Side-chain replacements in a minibinder against a bacterial ParE-like toxin domain

The binder covers a surface of the ParE-like toxin domain-containing protein that spans helices, strands and their connecting loops, where basic side chains lie among aromatic and aliphatic ones. All structures and binding effects described here are computational predictions, not measurements.

Target sequence: MTSDTTREFRRRLAALSPDVRAYARRAYARWMRDPWHPSLQFKTIHQTLPIYSVRIGLHWRAIGVKRDDMIVWFWIGSHKHYDQKVEQLRRTQ

Starting binder, 91 residues: MMLTAKEIKSMSFEELMKIAAELLENGGKPEEYVKILAFFNDKELDEFMEYYKERNGLTDEEVEKKAKELDKAYMKVMGNDEIVEKWYEEQ

The two are predicted to dock like this:
């Protein structure tokens, strides 16, 4: 499984602290080796759309959409904002 | 002594919350409480933070500060691939 990022994702990532950015890179490397590693909690978050989340910190999450055999990461943020974002996405058909 | 992955999976969420909170309160090693928290799903993590807040009489600001401290500890511990692989090989 491969991946890509959107401009919005990269903008959000650049705005995070150096520590969170460094850990996000390590989590991404782990995801590249084994996307289903239990520590990543890589999972679907929408009933019908192929939208996934991954844990990249105790309180940090990234969200992507699967297109063919690729994940396009389009959002990264804190767990509190993540809950709001997941609710928003679930209202979209 | 650190709980094994098998022990964490066999214990109730209430027991795990109490152990993690006691480790935090008593100066436990980051590896010990981070391992427990790493096995929590999103709902369990939210519930633990509310439990910890109530247990310690924290304000919203104080619990948010603690959450940031836990995040730093989590990233430091979980950033070590050897430790993480060892923990998940215990299954």
């Amino acid at each position: 499984m491969t991946s890509d990022t959107t401009r919005e994702f990269r903008r959000r990532l650049a705005a995070l602290s150096p520590d969170v950015r460094a850990y996000a890179r390590r989590a991404y490397a782990r995801w590249m080796r084994d996307p289903w590693h239990p520590s990543l909690q890589f999972k679907t978050i929408h009933q019908t759309l192929p939208i996934y989340s991954v844990r990249i910190g105790l309180h940090w999450r990234a969200i992507g959409v699967k297109r063919d055999d690729m994940i396009v990461w389009f959002w990264i943020g804190s767990h509190k904002h993540y809950d709001q974002k997941v609710e928003q996405l679930r209202r979209t058909q | 002594m650190m709980l094994t992955a098998k022990e964490i999976k066999s214990m109730s969420f209430e027991e795990l919350m109490k152990i993690a909170a006691e480790l935090l309160e008593n100066g436990g090693k980051p590896e010990e409480y981070v391992k427990i928290l790493a096995f929590f799903n999103d709902k369990e993590l939210d519930e633990f933070m509310e439990y910890y807040k109530e247990r310690n009489g924290l304000t919203d600001e104080e619990v948010e500060k603690k959450a940031k401290e836990l995040d730093k500890a989590y990233m430091k511990v979980m950033g070590n691939d050897e430790i993480v692989e060892k923990w998940y090989e215990e299954q």

Each design makes replacements in the template, the best binder so far, and is compared with it.

1. M78E and G79A alter binder helix 5, where Met78 packs on target Tyr23 and the backbones of Met78 and Gly79 hydrogen-bond to target Arg30 and Arg26, respectively. The predicted change in binding is a decrease. Glu78 gains a salt bridge to Arg30 and a hydrogen bond to target Ser39 but leaves Tyr23, while Ala79 loses the Arg26 bond. The new polar contacts apparently do not repay these losses.

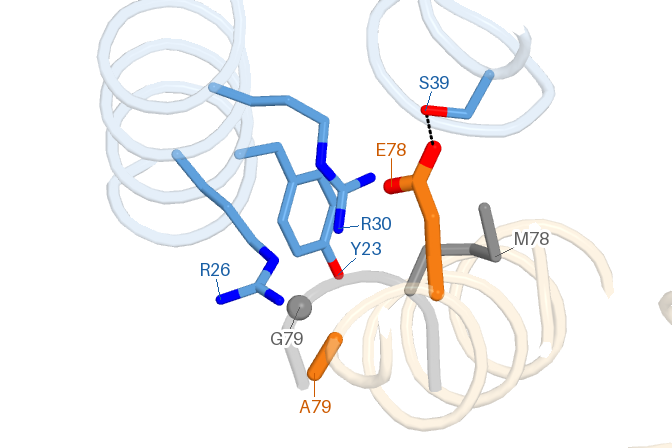
M78E and G79A by target Tyr23, Arg26, Arg30 and Ser39, with old side chains gray, new ones orange and target residues blue. Only one of the repeated predictions is pictured each time, with dashes for its possible hydrogen bonds; the text goes by what most predictions agree on, which may be fewer bonds.

2. L37D and N41F replace a leucine that packs on target Leu58 and an asparagine that grazes target Gln41 and Arg55. Compared with the template, they produce much looser predicted binding. No reliable complex emerges. A carboxylate would suit Leu58 poorly, but either replacement could be responsible.

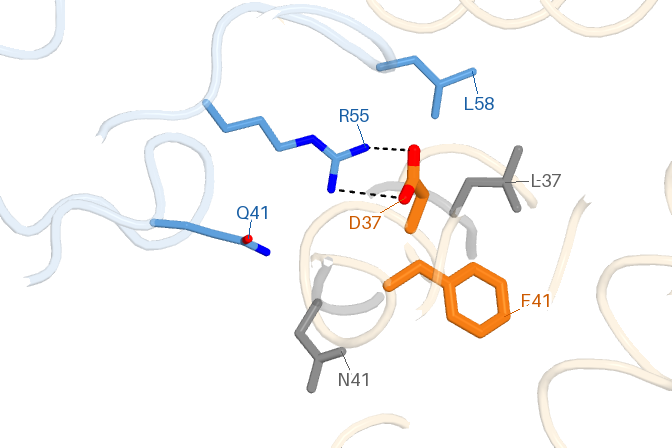
L37D and N41F with target Gln41, Arg55 and Leu58.

3. D42F and V84T replace an aspartate that forms salt bridges with target Lys43, Arg55 and Arg61, and a valine that packs on target Arg30. With both included, the binder is expected to fall far short of the template. Phe42 packs on target His59, Arg61, His79 and Tyr82, and Thr84 hardly reaches Arg30. Losing the charge that complements the basic cluster is a plausible cause, although it is not tested alone.

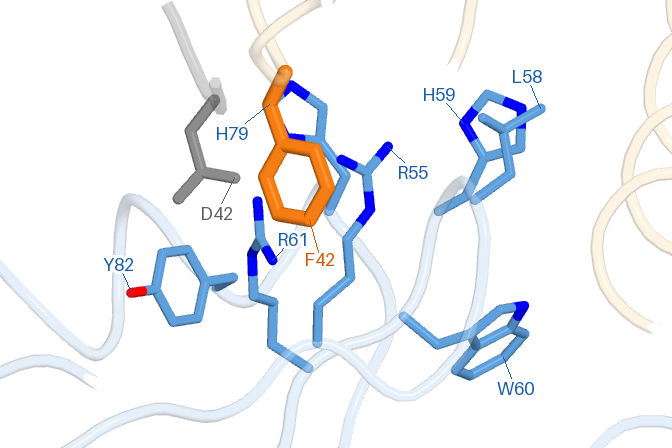
D42F among target Arg55, Leu58, His59, Trp60, Arg61, His79 and Tyr82.

4. M78W enlarges the methionine that contacts target Tyr23 and Arg30. Against the template, it likely loses on predicted binding. Trp78 instead packs on target Pro38 and Ser39, with a backbone hydrogen bond to target His37. Like Glu78, it gives up Tyr23, suggesting that methionine fits this site better.

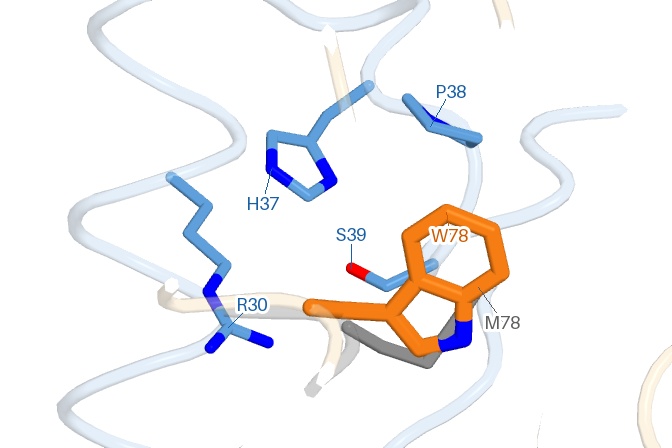
M78W near target Arg30, His37, Pro38 and Ser39, with the old binder laid onto the new pose.

5. D81E lengthens an aspartate in binder helix 6 that pairs with target Arg26, Arg30 and Arg33. The replacement is predicted to be affinity-neutral. Glu81 keeps the bridges to Arg30 and Arg33, which appear sufficient without the one to Arg26.

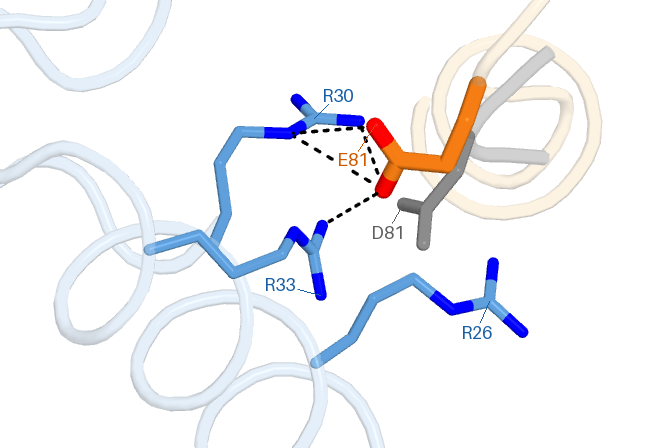
D81E with target Arg26, Arg30 and Arg33.

6. F40L changes a binder loop residue whose backbone hydrogen-bonds to target Gln41 and Arg55. Computed binding is essentially unchanged. Leu40 makes the same bonds, so the aromatic ring seems unnecessary for them.

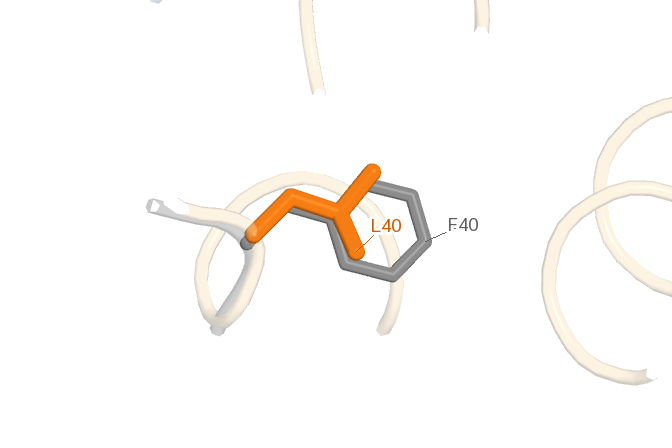
F40L, with no target residue close enough to be drawn.

7. D71V replaces a helix 5 aspartate that packs on target Leu58 and His59 and hydrogen-bonds to their backbone and to target Trp60. It produces far weaker predicted binding than the template. The complex can no longer be modelled with confidence. Valine's side chain cannot accept hydrogen bonds, which probably leaves this target loop without a polar partner.

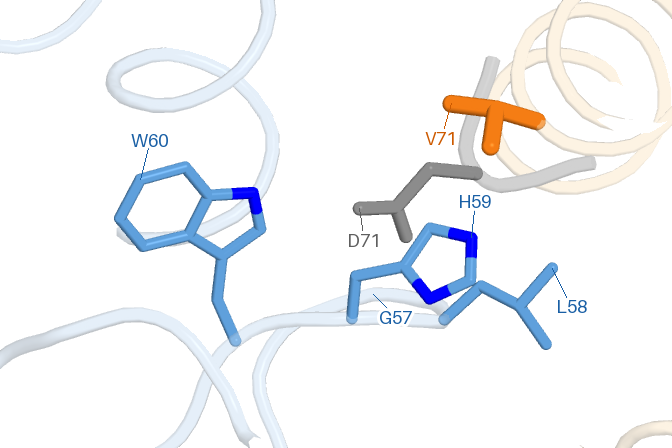
D71V with target Gly57, Leu58, His59 and Trp60.

8. A38S and Y74F alter an alanine whose backbone bonds to target Arg55 and a tyrosine that packs on target Tyr23, Gly57 and Leu58. With this pair, the binder is predicted to underperform the template by a wide margin. Ser38 keeps the backbone bond, and Phe74 exchanges Tyr23 for Arg55. These modest shifts do not explain so large a loss.

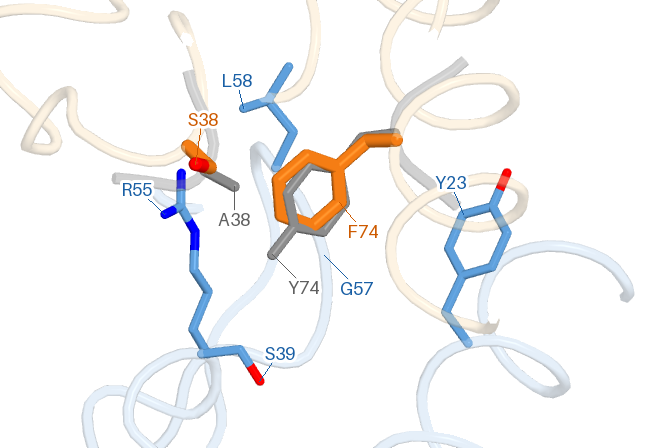
Y74F and A38S with target Tyr23, Ser39, Arg55, Gly57 and Leu58.

9. G79A, now alone, adds a methyl group where the binder backbone bonds to target Arg26. It likely ties with the template on predicted binding. Ala79 packs on Arg26 in place of that bond. This tolerance points to M78E as the main liability in design 1.

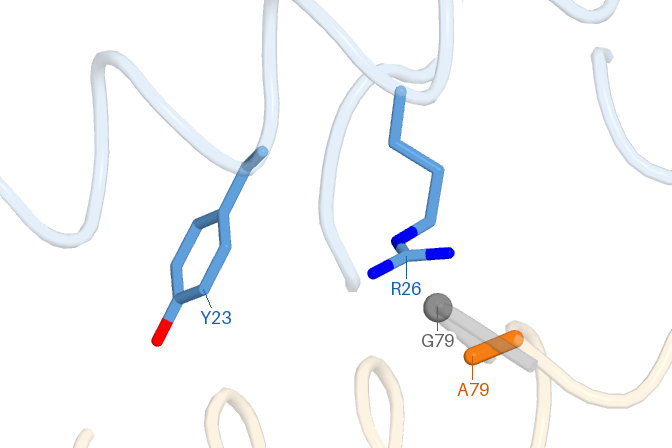
G79A with target Tyr23 and Arg26.

10. D81A removes the carboxylate facing target Arg26, Arg30 and Arg33. The replacement is predicted to reduce affinity. Ala81 has no lasting target contact, and a new salt bridge from binder Lys72 to target Asp19 does not make up the difference. Since glutamate is tolerated, the negative charge is probably what matters.

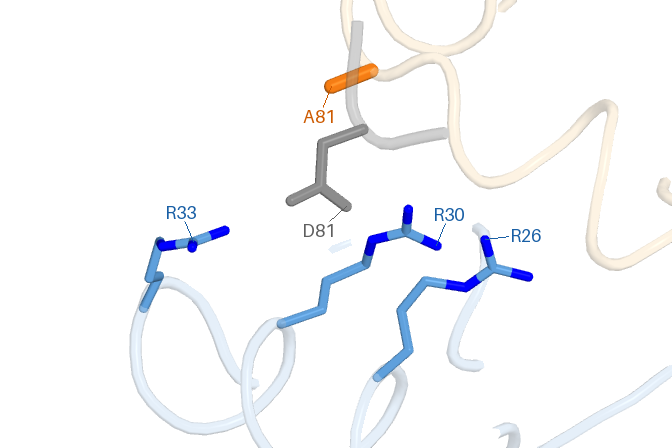
D81A with target Arg26, Arg30 and Arg33.

11. L45Y replaces a helix 4 leucine that packs on target Leu58. The predicted change in binding is negligible. Tyr45 keeps Leu58 and adds packing and a hydrogen bond with target His59, but binder Met49 and Asp71 each lose a contact with that histidine. Gains and losses may cancel.

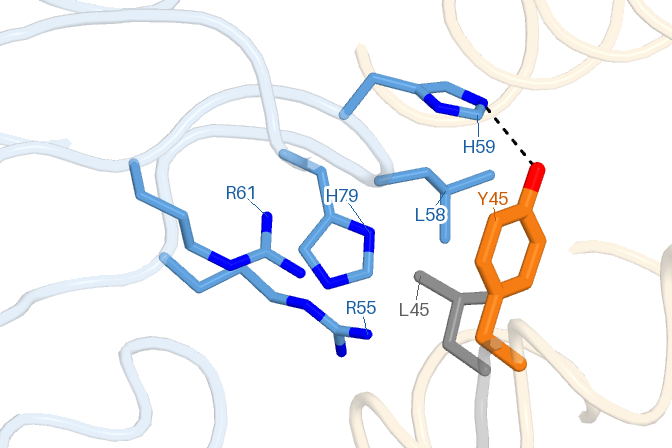
L45Y among target Arg55, Leu58, His59, Arg61 and His79.

12. D71E and M75I alter the aspartate bonded to the target's Leu58–Trp60 loop and a methionine that packs on target Asp19, Val20 and Tyr23. Together they produce tighter predicted binding, and this design becomes the template. Glu71 keeps the bonds to the loop backbone, hydrogen-bonds to His59 in place of Trp60, and packs on Gly57, Leu58 and Trp60. Ile75 retains all of methionine's partners. A longer acid or a more rigid hydrophobic side chain could each improve the fit.

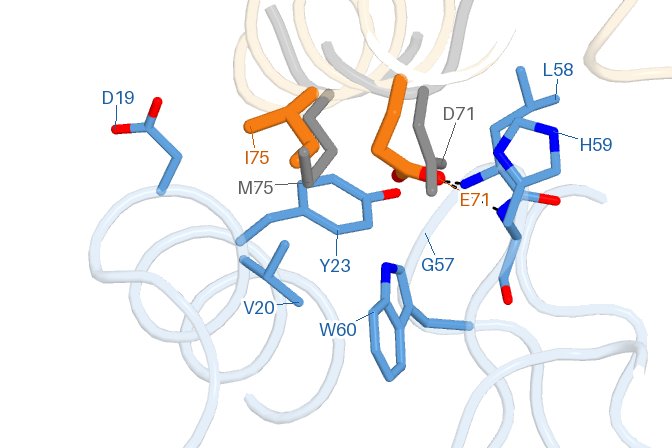
D71E and M75I with target Asp19, Val20, Tyr23 and Gly57 to Trp60.

13. L70M and I75E replace a leucine at the edge of target Leu58 and the isoleucine on target Asp19, Val20 and Tyr23. Carrying both, the binder is expected to trail the template badly. Met70 packs on Leu58. Glu75 keeps Tyr23 and bonds to target Arg26 and the Gly57 backbone, but leaves Asp19 and Val20, while binder Tyr74 loses Tyr23. A charge on this partly hydrophobic patch, near Asp19, is the likelier cause.

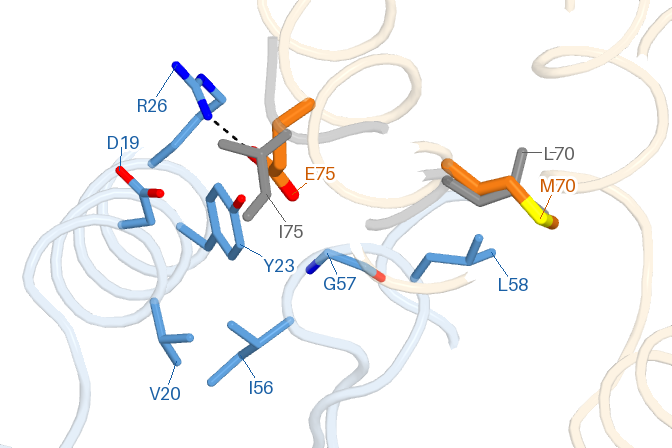
I75E and L70M with target Asp19, Val20, Tyr23, Arg26 and Ile56 to Leu58.

14. D81K reverses the charge of the aspartate, which in this template pairs with target Arg30 and Arg33. It likely loses to the template on predicted binding. Lys81 forms neither bridge and sits near the like charge of Arg33, supporting the inference that these arginines favor an acid.

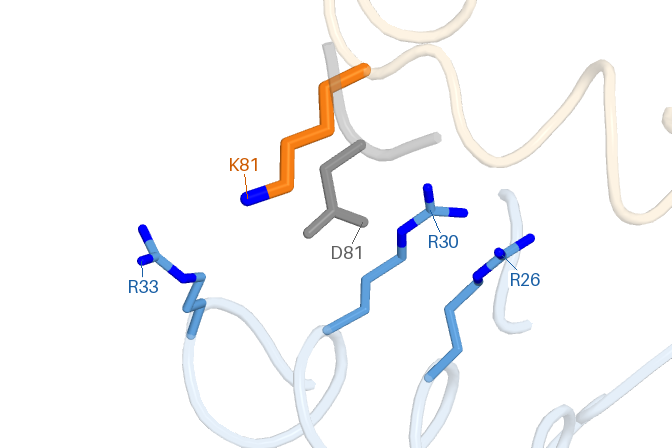
D81K with target Arg26, Arg30 and Arg33.

15. Y74F, this time alone, removes the hydroxyl from the ring that packs on target Tyr23, Gly57 and Leu58. The change is computed to be neutral for affinity. Phe74 keeps all these partners and adds target Arg55, so the ring seems to suffice. Suspicion in design 8 shifts to A38S or the combination, although the template differs.

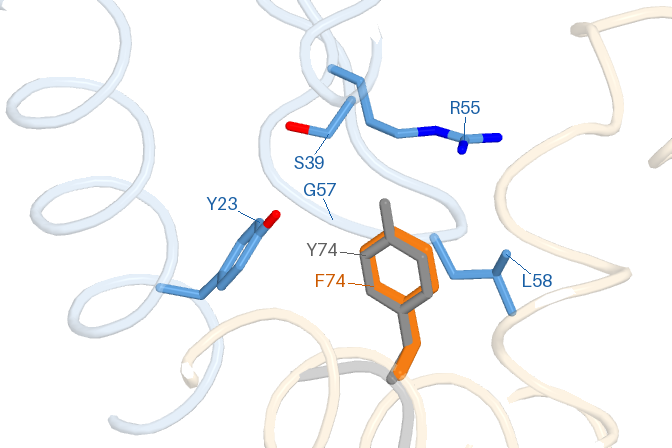
Y74F with target Tyr23, Ser39, Arg55, Gly57 and Leu58.

16. L24I and N41D change a helix 2 leucine with no persistent target contact and the loop asparagine that grazes target Gln41 and Arg55. Predicted binding increases, and this design becomes the template. Neither new residue gains a contact, but binder Asp42 recovers salt bridges to target Lys43 and Arg55. Extra negative charge beside the basic cluster may help, though these bridges also return in poorer designs and an effect of Ile24 cannot be excluded.

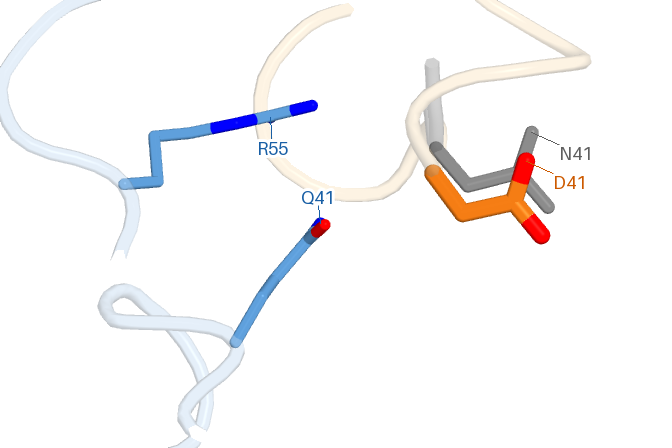
N41D with target Gln41 and Arg55.

17. F40P and E85G replace the loop phenylalanine whose backbone bonds to target Gln41 and Arg55, and a helix 6 glutamate hydrogen-bonded to target His37. They produce much looser predicted binding than the template. No dependable arrangement of the complex is found. Proline constrains the backbone and lacks an amide hydrogen, while glycine tends to destabilize helices, so either could be at fault.

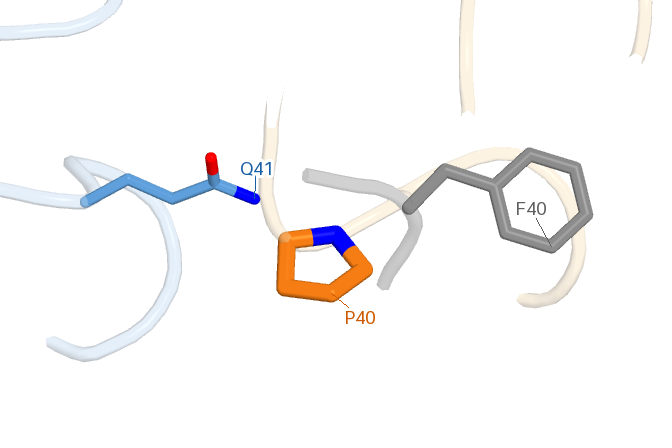
F40P near target Gln41, with the variant laid onto the earlier design's pose.

18. W87F shrinks a helix 6 tryptophan that makes no stable target contact. With it, the binder is expected to outbind the template, and the replacement is carried forward. Phe87 also stays clear of the target, and the backbone bond from binder Ala38 to target Arg55 is lost. The contacts do not account for the gain, which may arise within the binder.

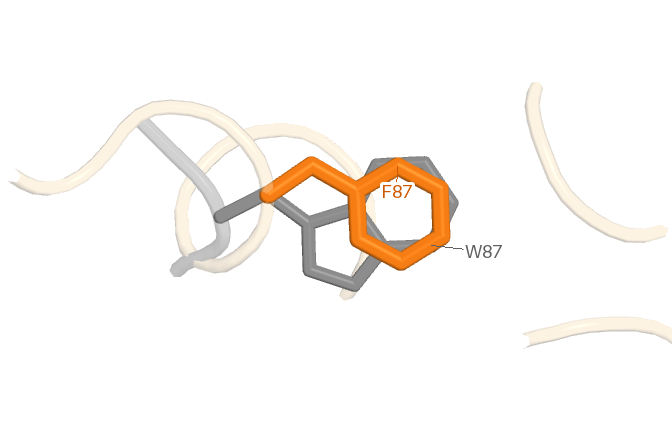
W87F, with no target residue near enough to be shown.

19. E64S and I75S remove a salt bridge to target Lys80 and the isoleucine on target Asp19, Val20 and Tyr23. Against the template, the pair likely loses on predicted binding. Ser64 makes no steady contact. Ser75 touches Tyr23 and hydrogen-bonds to target Arg26 but leaves Asp19 and Val20, while binder Tyr74 and Met78 lose Tyr23. Thinner packing fits design 13, although the missing salt bridge may also contribute.

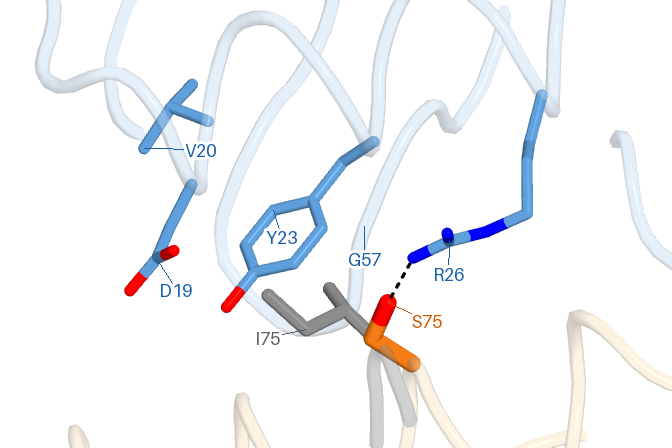
I75S with target Asp19, Val20, Tyr23, Arg26 and Gly57.

The best binder overall is design 18, carrying L24I, N41D, D71E, M75I and W87F. Its interface is modelled with confidence, and it is predicted to bind far better than the starting binder.

Final sequence: MMLTAKEIKSMSFEELMKIAAELIENGGKPEEYVKILAFFDDKELDEFMEYYKERNGLTDEEVEKKAKELEKAYIKVMGNDEIVEKFYEEQ

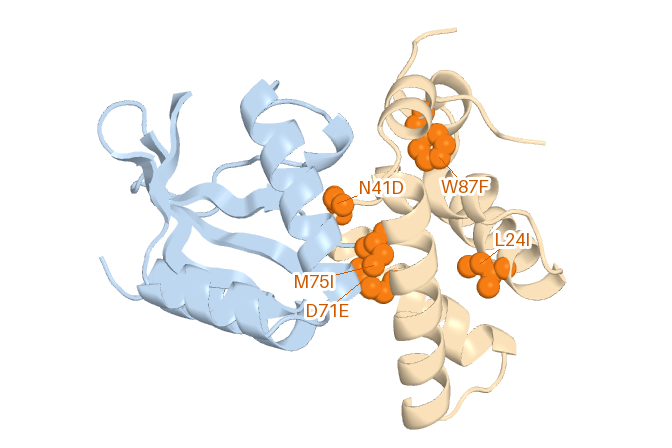
The final complex, with the target pale blue, the binder pale orange and side chains that differ from the start as orange spheres.

The predictions favor acidic side chains at three binder positions. Position 71 takes glutamate or aspartate to hydrogen-bond with the target's Leu58–Trp60 loop, and position 81 takes either acid opposite target Arg30 and Arg33. Asp42 faces target Lys43, Arg55 and Arg61, although its value is inferred from a paired replacement.

The favored designs also cover target Val20, Tyr23 and Leu58 with largely nonpolar side chains: Leu37, leucine or tyrosine at 45, an aromatic ring at 74, isoleucine or methionine at 75, and Met78. The backbone at binder position 40 bonds to target Gln41 and Arg55 with either phenylalanine or leucine.

The predictions disfavor valine at 71, alanine or lysine at 81, and tryptophan or probably glutamate at 78. On the weaker evidence of paired replacements, they also argue against polar residues at 37 and 75, serine at 38 and proline at 40. New salt bridges or hydrogen bonds do not rescue predicted binding in the designs that give up packing around target Tyr23.